# Tuning a minibinder against an N-acetyltransferase domain

The target was an N-acetyltransferase domain-containing protein, possibly represented here by just one domain.

Target sequence: MYLTTERLKINRLHNTDWPLFQRLHQDPRTMEWIGDVPDDDDLQQRFTSRLAPWLKTSFHMLCVVLTVKATGEAIGMMGVNAEWKPYAQAEIGYTLLPHVCGQGYGSEALAAVCDFLLNECEFHKLKASVVEGNWASRRILEKNGFLLEGTLRDNYLLRGEWVNDWVFGRLNARA

The site spanned a polar helix, neighbouring loops and a patch of strands. The binder was a 71-residue minibinder.

Starting sequence: ESEIEIMLKILADFAKKKGLLEEVEEKIKDMSEEELEELLRAFNRFGFNGFRERSLSAFTREEFEEFLRRR

Initially, the binder's first and third helices lay against the target helix around Gln45 and Ser49 and the target loop carrying Phe59 and His60. A binder loop after the third helix reached toward the strands. All structures and binding changes described here were computed predictions, not experimental observations.

## 1. Positions 44 and 47

Changing asparagine 44 to valine and glycine 47 to alanine rendered the binder no more or less sticky in the prediction. Both sat in the third helix. Val44 still rested against target Phe59 but lacked the amide that had hydrogen-bonded to its backbone, and position 47 had no lasting contact either way. Added packing from the first helix may have offset the loss. The starting sequence remained the working design.

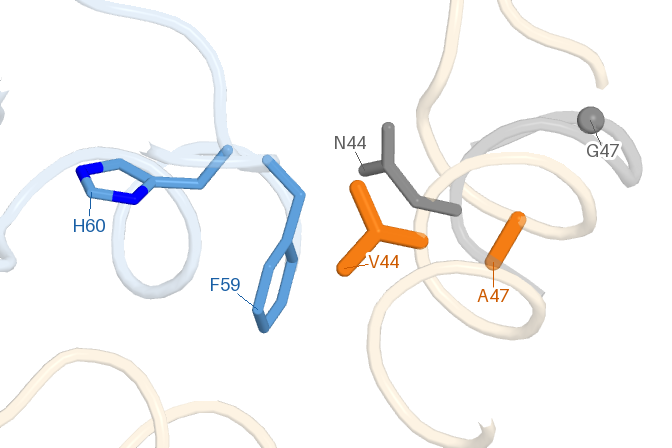
Asparagine 44 to valine and glycine 47 to alanine, with old side chains gray, new ones orange, and target Phe59 and His60 blue. Each close-up shows one of several predicted models, with close polar atoms joined by dashes; the description keeps to bonds found in a majority of the models.

## 2. Positions 3 and 10

Glutamate 3 to threonine and isoleucine 10 to glutamine, both in the first helix, left a weaker predicted binder. Glu3 had hydrogen-bonded to the backbone of target Phe59 and His60. The shorter threonine kept a bond to His60 but lost those backbone bonds, while Gln10 only grazed target Ser49, where isoleucine had packed. Either loss could have mattered, and the mutant was dropped.

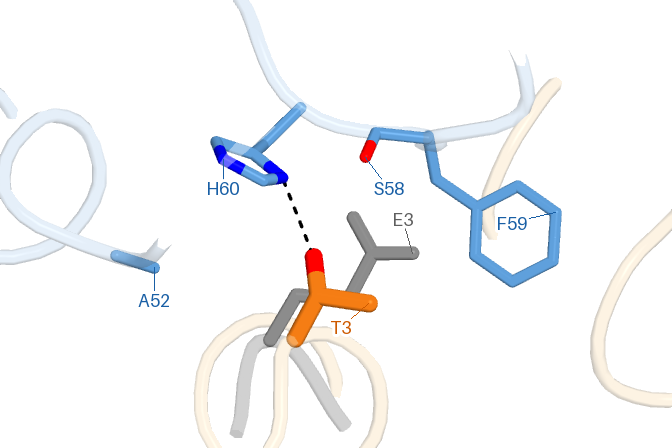
Glutamate 3 to threonine, with target Ser58, Phe59 and His60.

## 3. Positions 51 and 57

Phenylalanine 51 to threonine with serine 57 to histidine was a predicted regression from the working design. From the binder loop, Phe51 had covered target Met61 and the strand residues Gly79, Glu91, Ile92 and Gly93. Threonine no longer reached Gly79 and probably filled this patch less well than a flat ring. His57 also gave up the hydrogen bonds from serine to target Asp42. Neither replacement was kept.

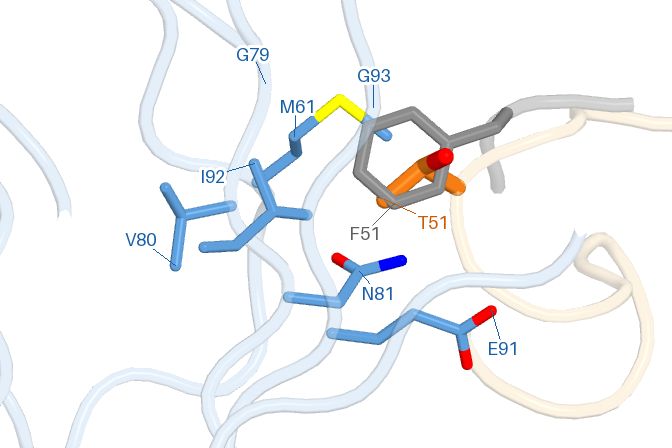
Phenylalanine 51 to threonine, with target Met61, Gly79 and Glu91 through Gly93.

## 4. Positions 48 and 50

With phenylalanine 48 to tryptophan and glycine 50 to glutamate in place, the modelled binder appeared to underperform the working design. Phe48, in the third helix, had lain against target Gln45, Arg46 and Ser49, while binder Gly50 skimmed target Arg50, Met61 and Asn81. Enlarging both may have crowded the interface, but the mutant could not be placed reliably enough to tell. It was set aside.

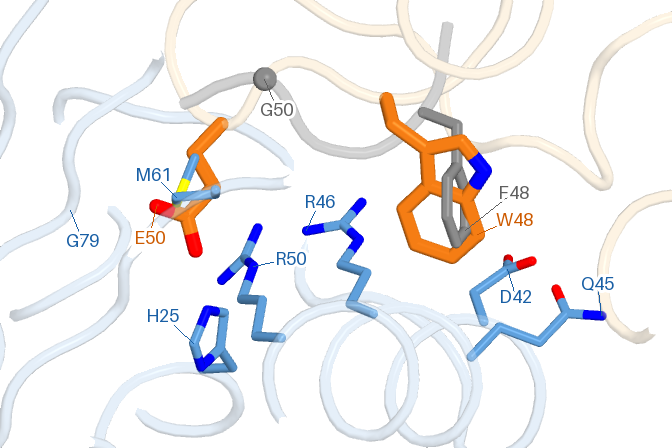
Phenylalanine 48 to tryptophan and glycine 50 to glutamate, overlaid on the earlier pose beside target Arg46, Arg50 and Met61.

## 5. Positions 13 and 48

Next came aspartate 13 to histidine and phenylalanine 48 to leucine, and the predicted call was enhanced binding. In the first helix, Asp13 had only brushed target Gln45. Histidine packed against it and hydrogen-bonded to target Asp41, and removing a negative charge near that acid plausibly helped too. Leu48 covered less of the target helix than phenylalanine had, but stayed against Arg46 and bonded through its backbone to target Arg50. Both replacements entered the working design, their separate contributions unresolved.

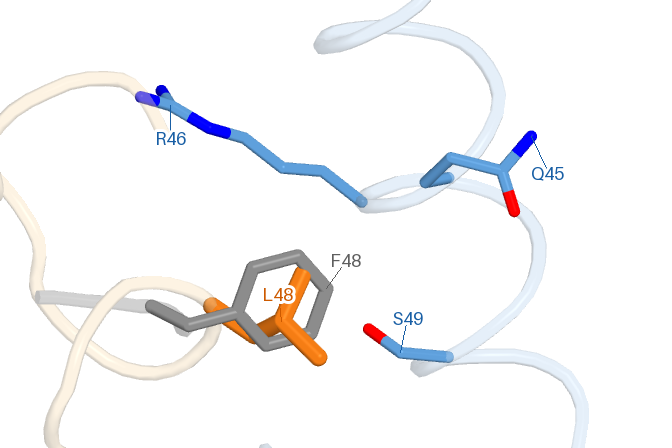
Phenylalanine 48 to leucine, with target Gln45, Arg46 and Ser49.

## 6. Positions 48 and 52

For leucine 48 to tryptophan with arginine 52 to asparagine, the expected outcome was a far looser binder. Arg52, in the binder loop, had formed a salt bridge with target Asp165 and leaned on target Ile34 and Tyr156. Short, neutral asparagine retained only Ile34. Trp48 met target Met61, Asn81 and Glu91 instead of the helix, and the whole binder shifted. Lost charge and added bulk were both plausible causes. Neither replacement was retained.

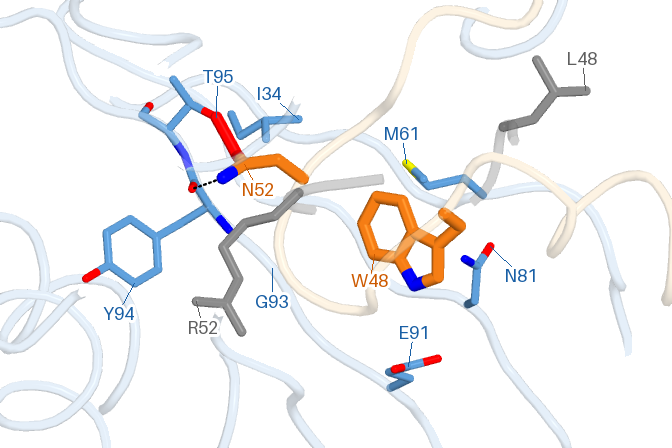
Leucine 48 to tryptophan and arginine 52 to asparagine near target Ile34, Met61 and Glu91, with the old binder overlaid on the new pose.

## 7. Positions 52 and 56

Arginine 52 to glutamine and leucine 56 to phenylalanine rendered the binder much less sticky in the model. Glutamine likewise kept target Ile34 while losing Tyr156 and Asp165, and the binder moved again. Loop position 56 made only glancing contact before and after. New salt bridges from binder Lys17 to target Asp39 and Asp42 did not rescue the mutant, which was discarded. The repeated pattern suggested that position 52 needed a long, positive side chain.

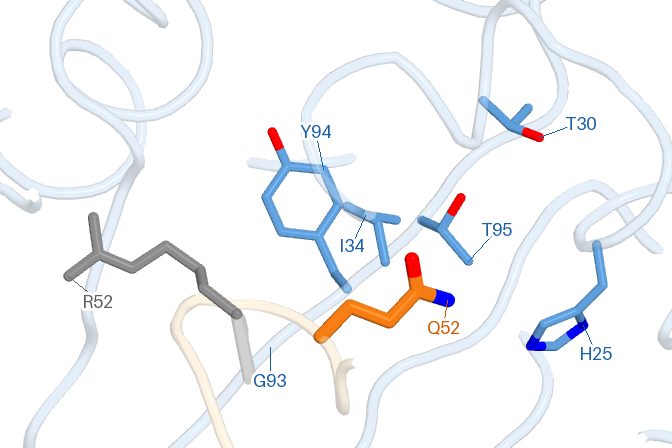
Arginine 52 to glutamine near target His25, Thr30 and Ile34, with the old binder overlaid on the new pose.

## 8. Positions 7 and 53

Methionine 7 to isoleucine and glutamate 53 to tyrosine left a stronger predicted binder. In the working design, loop residue Glu53 had offered only a backbone hydrogen bond to target Arg46. Tyrosine spread its ring against target His25, Met31, Ile34 and Arg46 and hydrogen-bonded to His25. In the first helix, Ile7 kept target Ser49 and Phe59 but released His60. The added aromatic packing may have outweighed the bonds that binder Ser55 and Ser57 lost to target Asp42, although neither replacement was tested alone. Both were carried forward.

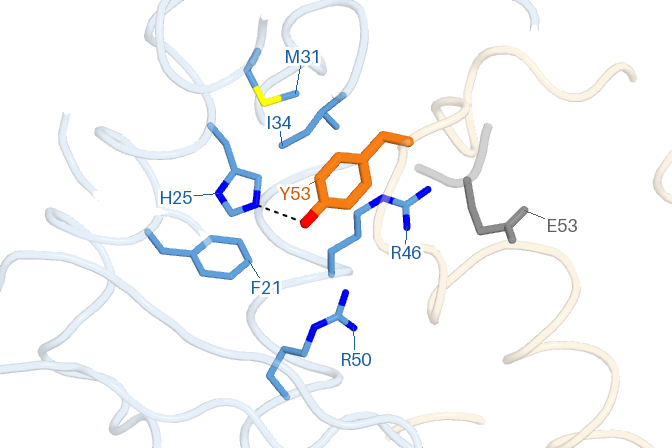
Glutamate 53 to tyrosine, with target His25, Met31, Ile34 and Arg46.

## 9. Positions 10 and 13

Isoleucine 10 to methionine with histidine 13 to asparagine was a large computed regression. Met10 preserved packing on target Gln45 and Ser49 and added Thr48, whereas Asn13 lost the hold that histidine had on target Asp41 and Gln45. Asparagine's shorter reach seemed the likelier cause, though flexible methionine could also have carried a cost. The working design stayed unchanged.

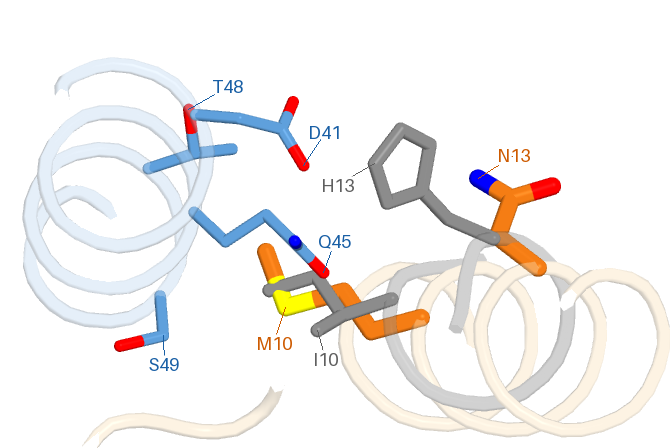
Isoleucine 10 to methionine and histidine 13 to asparagine, with target Asp41, Gln45, Thr48 and Ser49.

## 10. Positions 3 and 10

With glutamate 3 to arginine and isoleucine 10 to lysine in place, the binder was predicted to fall far short of the working design. No dependable arrangement emerged, so any explanation rested on chemistry. Arginine could not stand in for a carboxylate accepting hydrogen bonds from the target backbone, and lysine put a charge where a hydrophobic side chain had packed. The mutant was rejected.

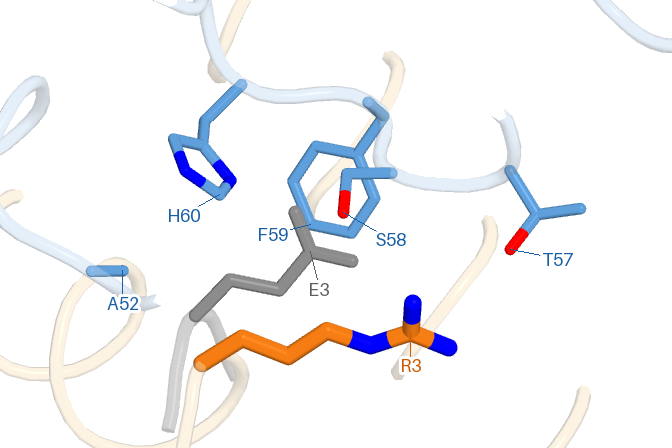
Glutamate 3 to arginine, overlaid on the earlier pose beside target Ser58, Phe59 and His60.

## 11. Positions 52 and 53

For arginine 52 to lysine and tyrosine 53 to threonine, the predicted call was reduced binding. Lys52 maintained the salt bridge to target Asp165 and contact with Tyr156 but lost Ile34. Thr53 had only a backbone bond to target Arg46 in place of the ring's broad packing. The decline was smaller than in mutants with a neutral residue 52, consistent with the charge mattering. Neither replacement was adopted.

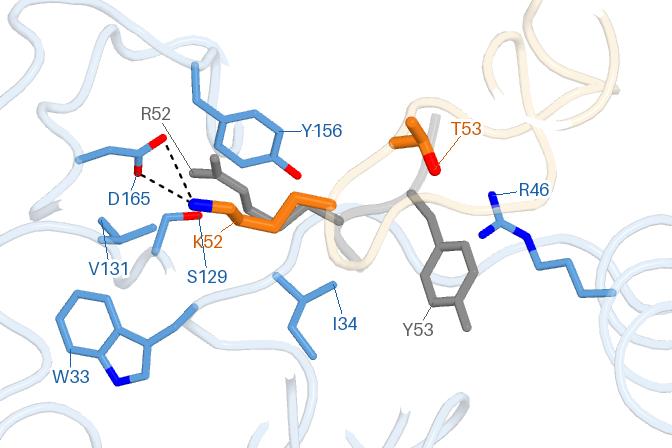
Arginine 52 to lysine and tyrosine 53 to threonine, with target Ile34, Arg46, Tyr156 and Asp165.

## 12. Positions 3 and 44

Glutamate 3 to leucine with asparagine 44 to aspartate gave a binder expected to be much looser. Both original residues had hydrogen-bonded to the backbone of target Phe59. Leucine's side chain could not accept such a bond, nor could aspartate's donate one, so the grip on this loop may have failed. The mutant's placement was too uncertain to confirm that, and it was dropped.

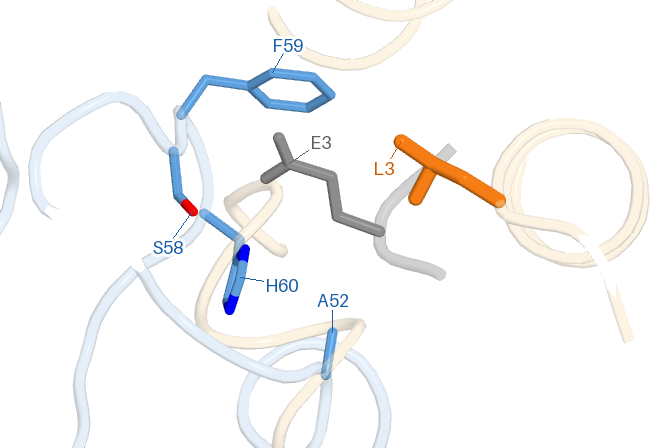
Glutamate 3 to leucine, overlaid on the earlier pose beside target Ser58, Phe59 and His60.

## 13. Positions 14 and 56

Phenylalanine 14 to asparagine and leucine 56 to arginine rendered the modelled binder far less sticky. Asn14 lost the ring's contact with target Gln45. Arg56 scarcely met target Asp42 despite their opposite charges, and the backbone bond that leucine had made there disappeared. The binder shifted and shed other first-helix contacts, hinting that one or both hydrophobic residues had helped seat it. The working design was left as it was.

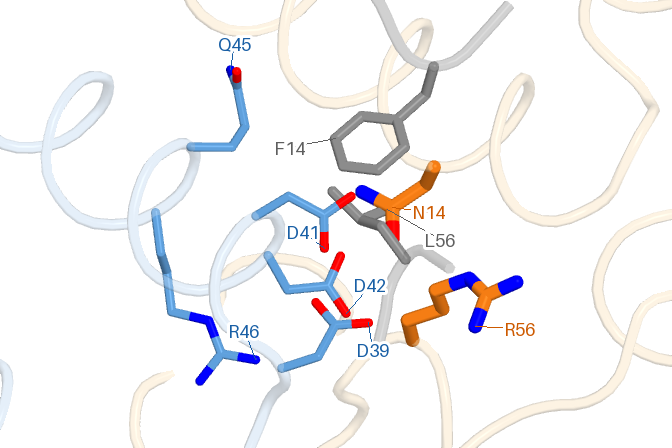
Phenylalanine 14 to asparagine and leucine 56 to arginine, with target Asp39, Asp42 and Gln45.

## 14. Positions 44 and 49

Asparagine 44 to tyrosine and asparagine 49 to valine left a weaker binder in the prediction. Tyr44 gained hydrogen bonds to target Arg50 and the Met61 backbone. In the binder loop, however, Asn49 had bonded to target Asn81 and the backbone of Phe59 and Met61, and nonpolar valine kept none of this. Binder Tyr53 also parted from target His25. The losses apparently outweighed the gains, and the mutant was not kept.

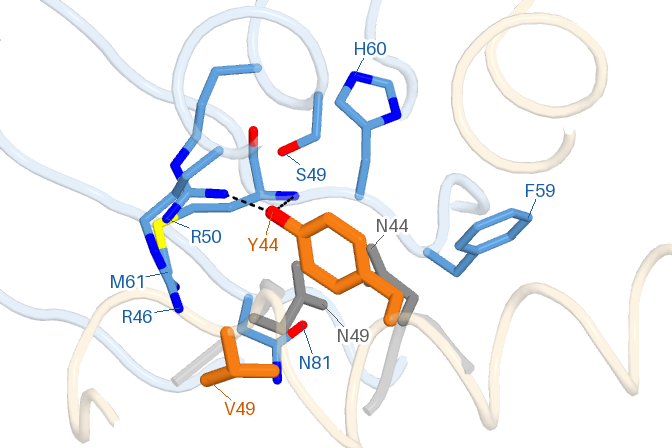
Asparagine 44 to tyrosine and asparagine 49 to valine, with target Arg50, Phe59, Met61 and Asn81.

## 15. Positions 51 and 52

Phenylalanine 51 to glutamine with arginine 52 to alanine was a steep predicted regression. The pair removed both the ring lying on the target strands and the charge paired with target Asp165. The result agreed with earlier mutants at these positions, but no trustworthy pose was available to show the new contacts. Both replacements were discarded.

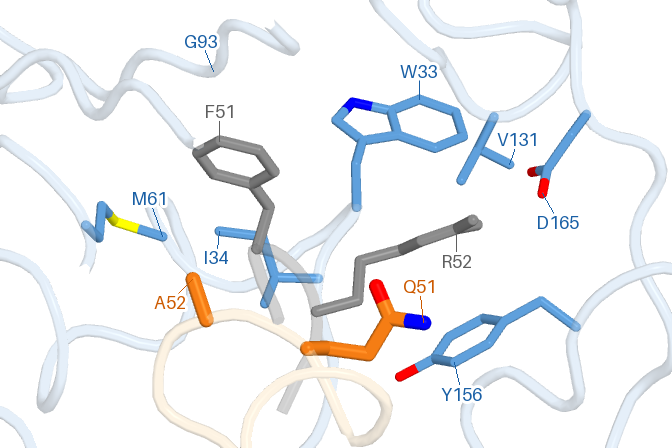
Phenylalanine 51 to glutamine and arginine 52 to alanine, overlaid on the earlier pose beside target Met61, Gly93, Tyr156 and Asp165.

## 16. Positions 47 and 59

With glycine 47 to alanine and the binder's own phenylalanine 59 to isoleucine in place, the mutant was predicted to outbind the working design. Direct contacts did not explain this: Ala47 lost glycine's backbone bond to target Arg46, and loop position 59 had no stable contact in either form. Alanine may have steadied the third helix, although it had brought no net gain alongside Val44 in mutant 1. Elsewhere, binder Ser55 and Leu56 gained contacts with target Asp42. Both replacements were kept.

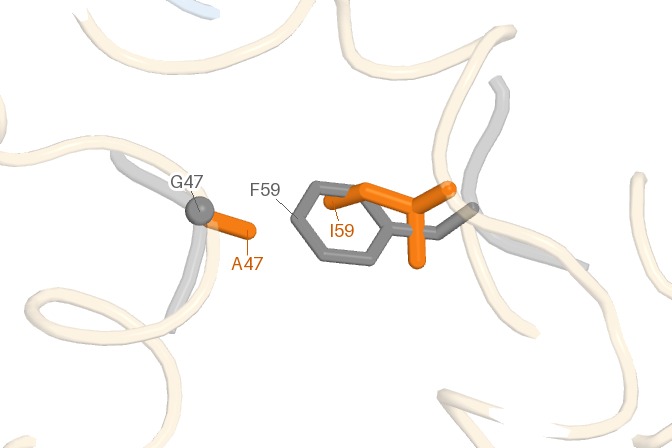
Glycine 47 to alanine and binder phenylalanine 59 to isoleucine, with no target residue near enough to draw.

## The resulting design and the target's preferences

Mutant 16 was the best overall, predicted to bind far better than the start, with a confidently modelled interface. It carried the new residues Ile7, His13, Ala47, Leu48, Tyr53 and Ile59.

Final sequence: ESEIEIILKILAHFAKKKGLLEEVEEKIKDMSEEELEELLRAFNRFALNGFRYRSLSAITREEFEEFLRRR

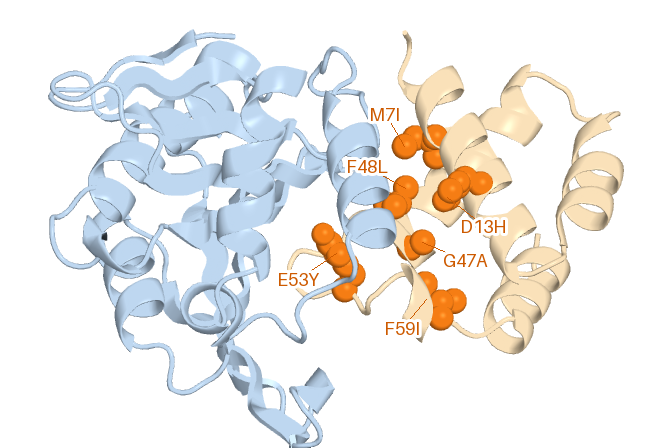
The whole final complex, with the target pale blue, the binder pale orange and side chains that differ from the start as orange spheres.

Because replacements came in pairs, preferences at single positions remained inferences. Along the binder's first helix, the predictions favored glutamate at 3 to bond with the backbone of target Phe59 and His60, isoleucines at 7 and 10 against the target helix, and histidine at 13 to reach target Asp41. They favored leucine at 48 beside target Arg46 and asparagine at 49 for bonds to target Met61 and Asn81. Binder Asn44 seemed less essential, since valine was tolerated.

In the binder loop, the predictions favored an aromatic ring at 51 over the target strands and a long positive side chain at 52, preferably arginine, for target Asp165 and Tyr156. Tyrosine suited 53, though its partners varied and it ended against target Arg46 and Arg50. Binder residues 55 to 57 supplied hydrogen bonds to target Asp42.

The predictions disfavored mutants that neutralized position 52, removed the carboxylate at 3, put tryptophan at 48, or placed polar residues at 10, 14 or 51. New contacts elsewhere did not make up for those changes.